How could a small helical protein grip a surface that mixed greasy side chains with charges and exposed backbone? That was the problem posed by this site on a bacterial CGGC domain-containing protein, where covering hydrocarbon also meant taking water away from polar neighbors. All structures here were computed, and every verdict on binding came from a predicted score for the interface, never from an experiment.

The target: MAKIGILTCSNATQDLGCSSVSCLADFRKRKGTFAEYPEDEKLTLSGIINCPGCPTLIGPDKLIERIRALTDFGVDTIHFSFCIKTLCPFKEKYKVSLEEAFPNIRIVIGTHEEHVTPEEFRRRVKKLFHQTRKTMVDIILNKDEEN

The starting minibinder, with 94 residues and four helices: MSIRELFKNNKKKIDKAAKKLIKIHSKKDPSKDVEYLFNALGLLRQIIELHNNEGKSLEEIRSLIEKQFKEFGDYLSFLTPILDFVIKLFKESQ

The two are predicted to dock like this:
């Protein structure tokens, strides 16, 4: 039995409205990287967590503590979501830090199948931010630009 | 004055400074343009969190950037000027 947690990108959830639907769908269907498990191995999904923030200025300590909460309940495998695979320049540093902190943990880069190319996904992200016309301060404070 | 108030009072200046740096760095490496955008947004969020909620000085936050991004020199050269601009505005507000 594999007890799985999913780590998602904070930028995807905060700024792109990600609800993890594709990650959960492909977990249930055993698609994407979830297809790589033996057919007779039971998979459980114990939790989904976000990265503590981008860039992670406090280093990996907050990430390690979020992962520790999952490992305390028997999670043995962490999947870095498609958004981390595609967008996070620090994913290999995080993988190394987690493997050092949790020597028995398995880290898998990826979740769901690639329905769009990483380049097209990135183009869509840029288009959304270009269209908002809000200042960066308005975005982070969640305010209308004017009254 | 809190960092939130500083940001509200200078939102156009901060936006202009951050977007200028995003444009400069994205011209040098267009494959990272989205990462520069997200890291600029994230930096501004974390300045508020670390200063207002965790009690870190802006100087401590600058040291964290240098420590955590020592091996990511392109992000260090991108993030440090944004924070230095915020420090300048904070000092001017004293």
């Amino acid at each position: 039995m594999a007890k799985i947690g999913i780590l998602t990108c904070s930028n995807a959830t905060q700024d792109l409205g990600c609800s993890s639907v594709s990650c959960l769908a492909d977990f249930r269907k055993r698609k994407g990287t979830f297809a790589e498990y033996p057919e007779d191995e039971k998979l459980t999904l114990s939790g989904i967590i976000n990265c503590p923030g981008c860039p992670t200025l406090i280093g990996p300590d907050k990430l390690i503590e979020r992962i520790r909460a999952l490992t305390d309940f028997g999670v043995d495998t962490i999947h870095f979501s498609f958004c981390i695979k595609t967008l996070c320049p620090f994913k290999e540093k995080y993988k190394v830090s987690l493997e050092e902190a949790f020597p028995n943990i398995r880290i898998v880069i990826g979740t769901h199948e690639e329905h769009v190319t990483p380049e097209e996904f990135r183009r869509r992200v840029k288009k959304l931010f270009h269209q908002t016309r809000k200042t960066m301060v308005d975005i982070i404070l969640n305010k209308d630009e004017e009254n | 004055m809190s960092i939130r108030e500083l940001f509200k009072n200078n939102k156009k200046k901060i936006d202009k400074a951050a977007k200028k740096l995003i444009k400069i760095h994205s011209k040098k490496d267009p494959s990272k343009d989205v990462e520069y955008l997200f890291n600029a947004l994230g930096l501004l969020r974390q300045i508020i969190e670390l200063h207002n909620n965790e009690g870190k000085s802006l100087e401590e936050i600058r040291s964290l950037i240098e420590k955590q991004f020592k091996e990511f020199g392109d992000y260090l050269s991108f993030l440090t000027p944004i924070l230095d601009f915020v420090i300048k505005l904070f000092k001017e507000s004293q």

Every mutation was made in the binder, on the running best, which began as this sequence.

## Design 1

We begin with lysine in place of Val34, tyrosine in place of Arg45 and tyrosine in place of Phe72. On the target, Val34 had nestled among Leu87, Arg122, Val125 and Lys126, Arg45 had paired with Asp15, and Phe72 had touched Phe90 and Lys93. Predicted affinity fell sharply, and the design was dropped. No reliable pose emerged to explain it, though lysine beside two positive target residues was a plausible liability.

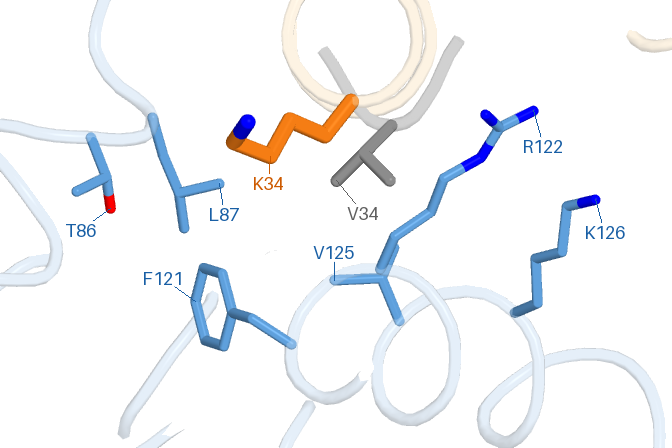
Lysine in place of Val34 near target Leu87, Arg122, Val125 and Lys126, with the old side chain gray, the new one orange and the target blue. The close-ups each come from a single predicted structure, whose polar contacts are dashed; the text goes by what most predictions agree on, which may be fewer bonds.

## Design 2

Next came aspartate in place of Glu71, a loop residue salt-bridged to target Lys93. The score hardly moved, so glutamate stayed. The shorter acid made no lasting contact, suggesting that this bridge contributed little.

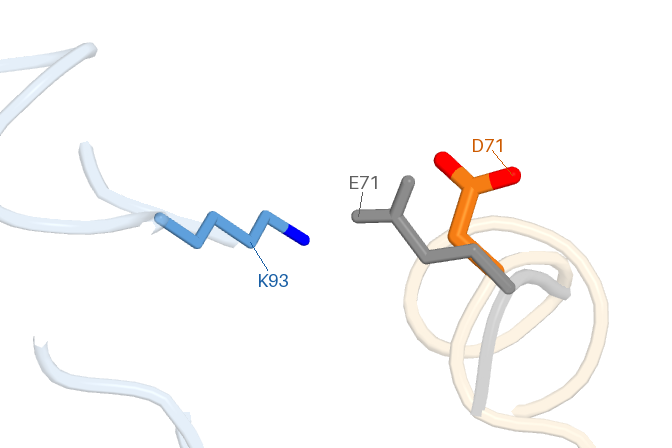
Aspartate in place of Glu71, with target Lys93.

## Design 3

Helix 2 received glutamate in place of Asp33, which had bridged to target Arg122 and Lys126, and isoleucine in place of Asn39, which had touched target Pro55. The calculation favored this pair, and it became the running best. Glu33 kept only the Lys126 bridge, while Ile39 settled against target Pro89 and Phe90. Hydrocarbon probably suited those rings better than an amide, but neither mutation was tested alone.

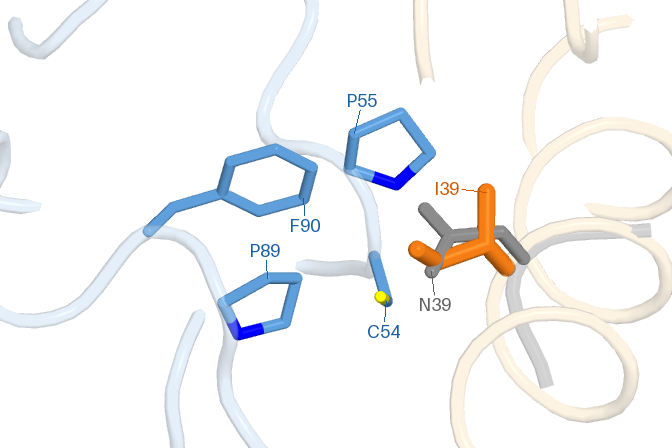
Isoleucine in place of Asn39, with target Pro55, Pro89 and Phe90.

## Design 4

Now consider methionine in place of Arg45 and aspartate in place of Glu54, whose salt bridges had reached target Asp15 and Lys62, respectively. The result was inferior by the score and was set aside. Met45 kept a contact with target Ile140 but had no charge to offer, and Asp54 scarcely reached Lys62. Either missing bridge could have mattered.

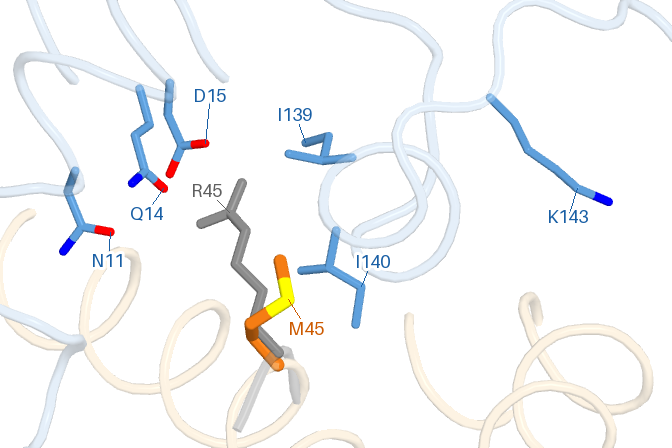
Methionine in place of Arg45, with target Gln14, Asp15 and Ile140.

## Design 5

This design had isoleucine in place of Ala40, glycine in place of Leu43 and asparagine in place of Glu54. Ala40 had touched target Met136, Leu43 had shared a backbone hydrogen bond with target Cys54, and Glu54 had paired with Lys62. The calculation strongly disfavored it, leaving the running best standing. The binder shifted and all those contacts disappeared. Added bulk at 40 or helix-loosening glycine at 43 may have unseated it.

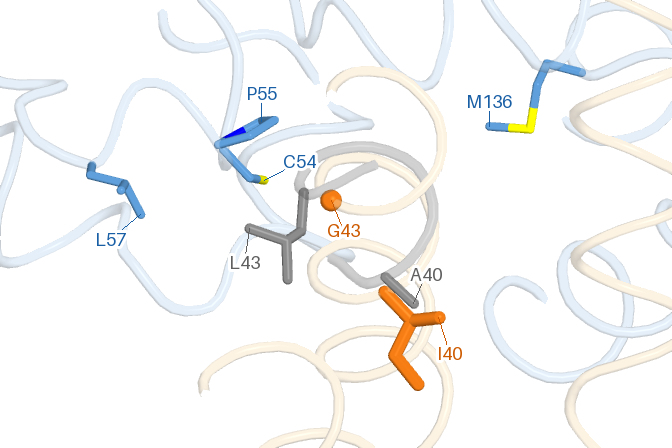
Glycine in place of Leu43 and isoleucine in place of Ala40, with target Cys54, Pro55, Leu57 and Met136.

## Design 6

Here we had tyrosine in place of Phe7, glutamine in place of Glu54 and leucine in place of Phe69. On the target, Phe7 had covered Val137 and Ile140, Glu54 had bridged to Lys62, and Phe69 had met Pro55, Leu57 and Phe90. Predicted affinity fell, and none was kept. Tyr7 lost Ile140, Gln54 only grazed Lys62, and Leu69 had no stable partner, so the cost may have been shared.

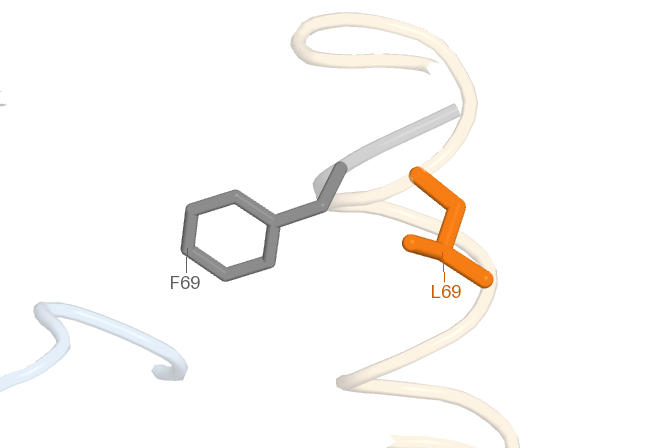
Leucine in place of Phe69, with the old binder laid onto the new pose and no target residue near enough to draw.

## Design 7

Then came leucine in place of Ser31, whose backbone had bonded to target Arg122, and leucine in place of Phe38, which had sat among target Asn11, Asp15, Leu16, Leu87, Val125 and Phe129. The score was essentially level, and the running best remained. Leu31 kept the backbone bond and reached target Glu119, while Leu38 retained Asn11, Leu87 and Phe129. Either the smaller hydrophobe sufficed or the two mutations offset each other.

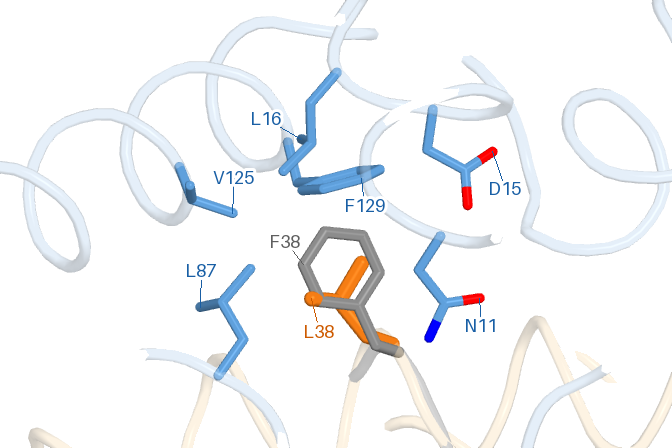
Leucine in place of Phe38, with target Asn11, Leu16, Leu87, Val125 and Phe129.

## Design 8

The mutations were alanine in place of Phe7, which had covered target Val137 and Ile140, and alanine in place of Glu49, another salt-bridge partner of target Lys62. Far inferior by the score, this design was discarded. Ala7 touched only Val137, and Ala49 lost its hold. Both lost packing and lost charge pairing were plausible causes.

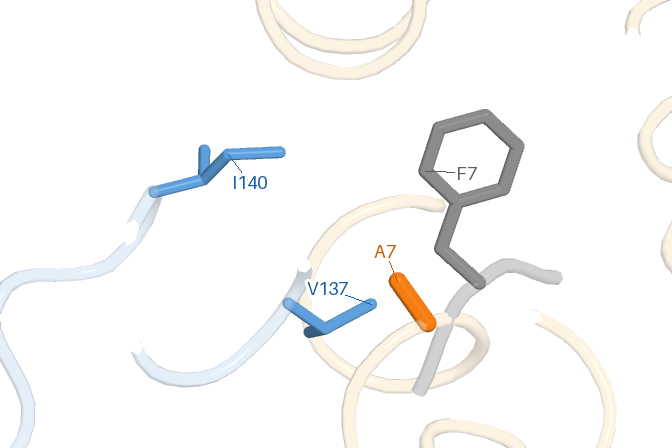
Alanine in place of Phe7, with target Val137 and Ile140.

## Design 9

Helix 1 took isoleucine in place of Phe7, the ring over target Val137 and Ile140, and valine in place of the binder's Asp15, which had hydrogen-bonded to the backbone of target Met136. Predicted affinity fell steeply, and neither was retained. Val15 touched target Thr135 and Val137, but its side chain could not accept a hydrogen bond. Ile7, like tyrosine and alanine before it, missed Ile140, hinting that phenylalanine fitted particularly well.

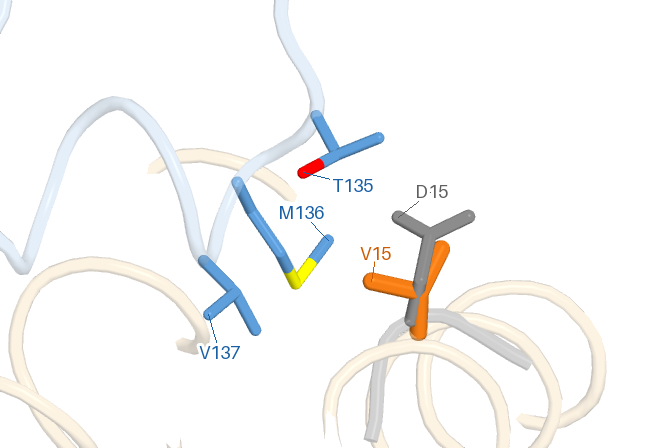
Valine in place of binder Asp15, with target Thr135, Met136 and Val137.

## Design 10

Now take valine in place of Gln46, which had hydrogen-bonded to the target's backbone at Cys54, Pro55 and Leu57. The calculation disfavored it, so glutamine stayed. Valine only brushed those residues, and the likely cost was leaving their backbone without an amide partner.

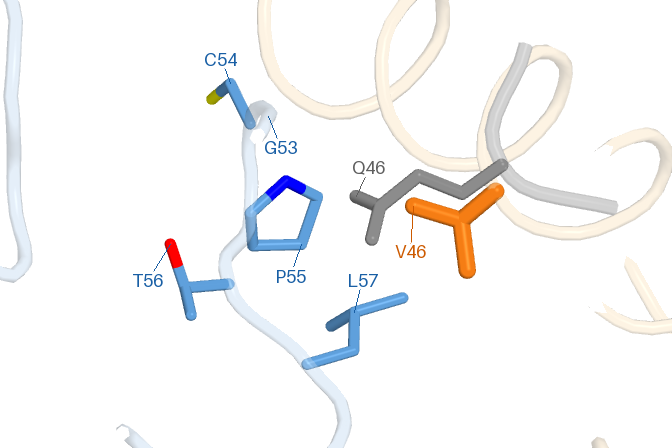
Valine in place of Gln46, with target Gly53, Cys54, Pro55 and Leu57.

## Design 11

Next was aspartate in place of Glu35, which had leaned on target Leu87 and bridged to Arg122. Predicted affinity rose, giving a new running best. Asp35 preserved the bridge and now touched target Pro89, while binder Glu33 gained a hydrogen bond to target His130. The shorter acid may have let helix 2 sit more comfortably, although some contacts elsewhere were lost.

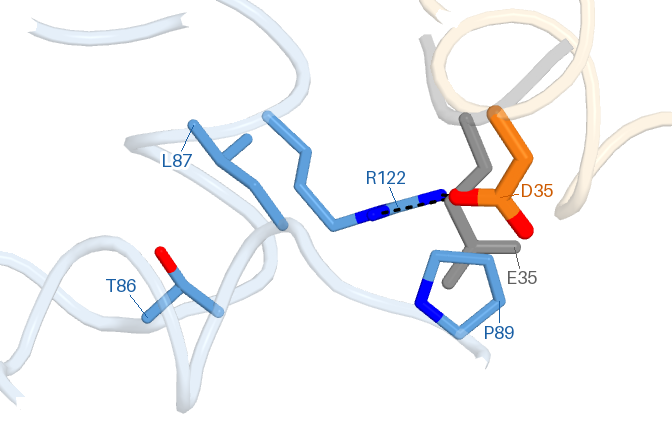
Aspartate in place of Glu35, with target Leu87, Pro89 and Arg122.

## Design 12

This one carried asparagine in place of Lys8, which had touched target Leu141 near positive Lys143, and asparagine in place of Leu41, which had lain among target Phe129, Met136, Ile139 and Ile140. It proved inferior by the score and went no further. Asn8 made only glancing contact. Asn41 hydrogen-bonded to target Asp15 but lost Met136 and Ile139, probably a poor trade in such greasy surroundings.

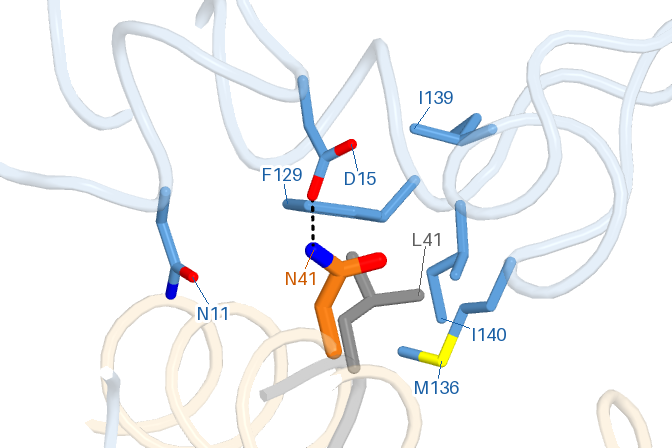
Asparagine in place of Leu41, with target Asp15, Phe129, Met136, Ile139 and Ile140.

## Design 13

We then had asparagine in place of Ala18, tyrosine in place of Leu41 and phenylalanine in place of Leu79. On the target, Ala18 had touched Met136, Leu41 had filled the patch around Ile139, and Leu79 had met Pro55. The calculation heavily disfavored the combination, and it was dropped. The pose moved, with Tyr41 against target Asp15 and Phe129 and the other two largely disengaged. Three larger side chains perhaps could not fit the original arrangement.

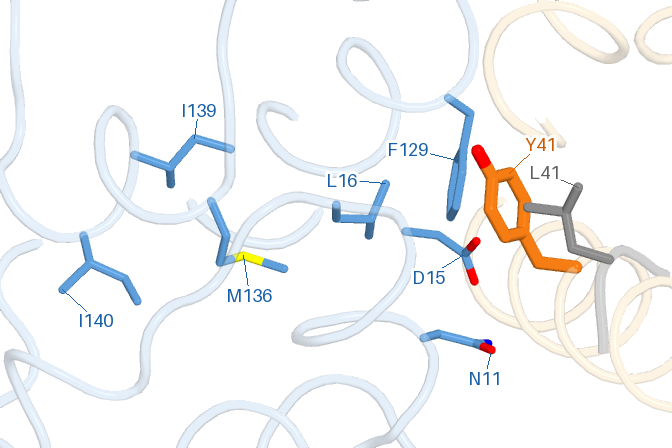
Tyrosine in place of Leu41, with target Asp15, Phe129, Met136, Ile139 and Ile140.

## Design 14

This design combined arginine in place of Lys8, methionine in place of Ile39 and tyrosine in place of Phe72. Their predecessors had touched, respectively, target Leu141, Pro55 with Phe90, and Phe90 with Lys93. Predicted affinity held about steady, and the running best was unchanged. Arg8 lost Leu141, Met39 kept Phe90, and Tyr72 kept both partners. Similar chemistry seemed tolerated, making Tyr72 an unlikely culprit in design 1.

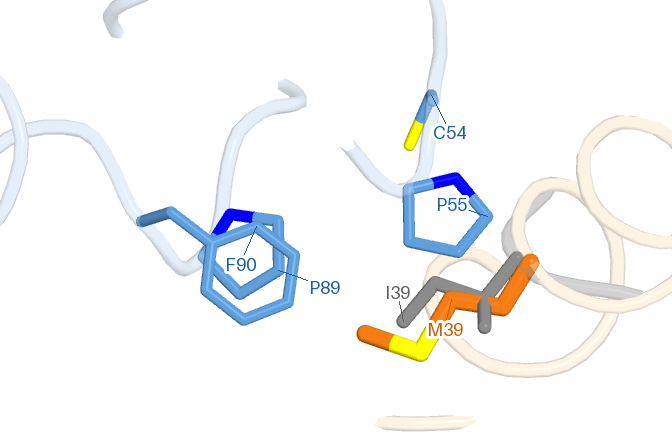
Methionine in place of Ile39, with target Pro55, Pro89 and Phe90.

## Design 15

Helix 4 received proline in place of Gly73, methionine in place of Leu83 and asparagine in place of the binder's Phe90, none of which had consistently touched the target. The design was superior by the score and became the running best. The new residues also stayed off the interface, but binder Gln68 and Phe69 gained target Ile58. An adjustment within the binder was conceivable, though the contacts did not reveal the cause.

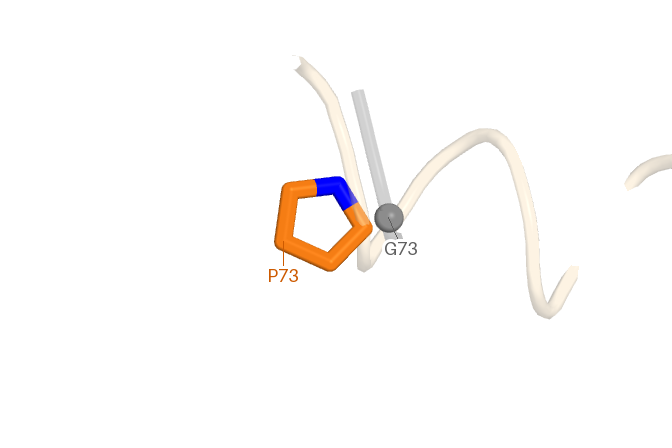
Proline in place of Gly73, with no target residue near enough to draw.

## Design 16

Next came arginine in place of Tyr75, whose ring had rested on target Pro89 and Phe90. Predicted affinity fell a long way, so tyrosine stayed. Arginine just skimmed Pro89 and lost Phe90. A flexible, charged chain apparently could not replace an aromatic face against those rings.

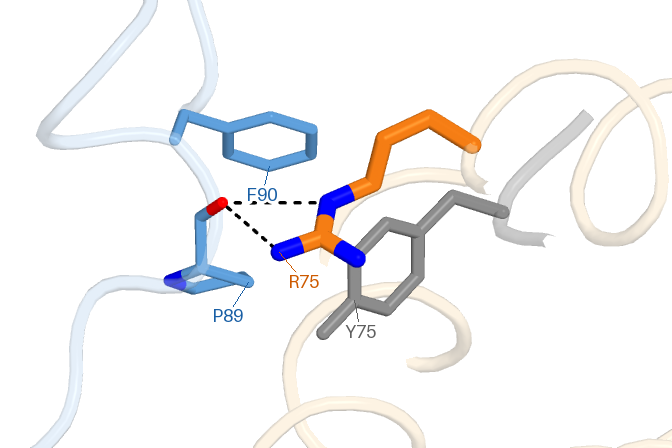
Arginine in place of Tyr75, with target Pro89 and Phe90.

## Design 17

Here were tyrosine in place of Glu33, glutamine in place of Arg45 and tryptophan in place of Phe72. On the target, Glu33 had engaged Lys126 and His130, Arg45 had bridged to Asp15, and Phe72 had touched Leu57, Phe90 and Lys93. The set was strongly disfavored by the calculation and left behind. Tyr33 kept its partners, Trp72 lost Leu57, and Gln45 almost left the surface. The missing Asp15 bridge was again a suspect, though never isolated.

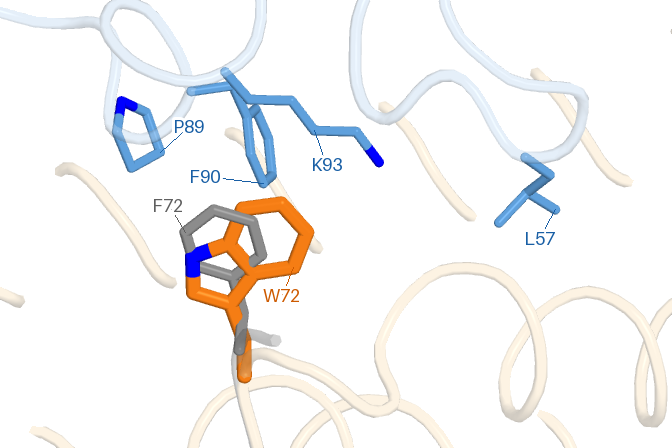
Tryptophan in place of Phe72, with target Leu57, Pro89, Phe90 and Lys93.

## Design 18

Now take leucine in place of Gln46, then hydrogen-bonded to the target's backbone at Gly53 and Pro55. It was inferior by the score, and glutamine remained. Leucine lay against target Pro55 and Ile58 but, like valine, offered no side-chain hydrogen bonds. Packing alone apparently could not compensate.

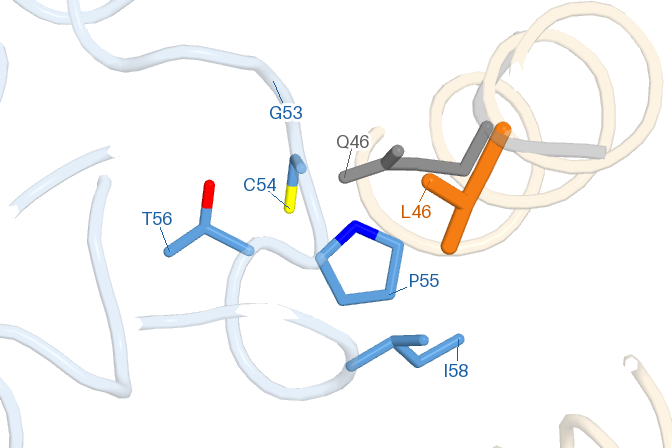
Leucine in place of Gln46, with target Gly53, Pro55 and Ile58.

## What the target asked for

The overall best was design 15, far superior to the start by the score and with a confidently predicted interface. It carried Glu33, Asp35, Ile39, Pro73, Met83 and Asn90.

Its sequence: MSIRELFKNNKKKIDKAAKKLIKIHSKKDPSKEVDYLFIALGLLRQIIELHNNEGKSLEEIRSLIEKQFKEFPDYLSFLTPIMDFVIKLNKESQ

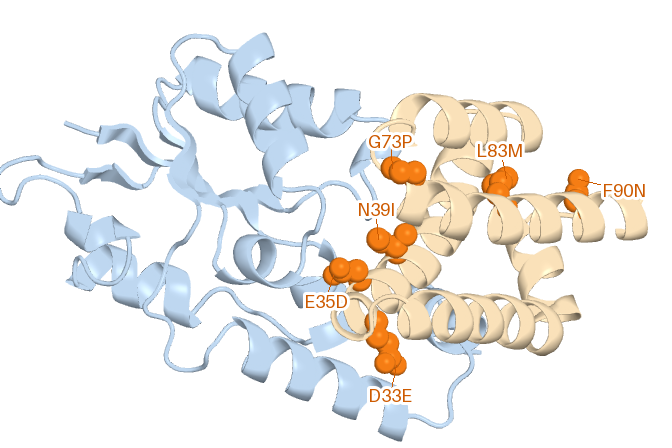
The final complex, with the target pale blue, the binder pale orange and side chains differing from the start as orange spheres.

The predictions favored hydrophobic binder residues, closely matched in size, over the target's greasy patches: Phe7 on Val137 and Ile140, Leu41 among Phe129, Met136 and Ile139, and Ile39, Phe69, Phe72 and Tyr75 around Phe90. Binder positions 38 and 39 seemed to accept other hydrophobes.

They also favored precise polar partners: binder Gln46 and Asp15 for exposed target backbone, Asp35 for target Arg122, Arg45 for target Asp15, and glutamates at 49 and 54 for target Lys62. The cleanest evidence, from single mutations, concerned Asp35, Gln46 and Tyr75. The rest came from combinations and was less certain.

What the predictions argued against was replacing the amide at binder position 46 with hydrocarbon, or the ring at 75 with arginine. More tentatively, they favored keeping alanines 18 and 40 small, Val34 uncharged, Leu41 nonpolar and Arg45 positive.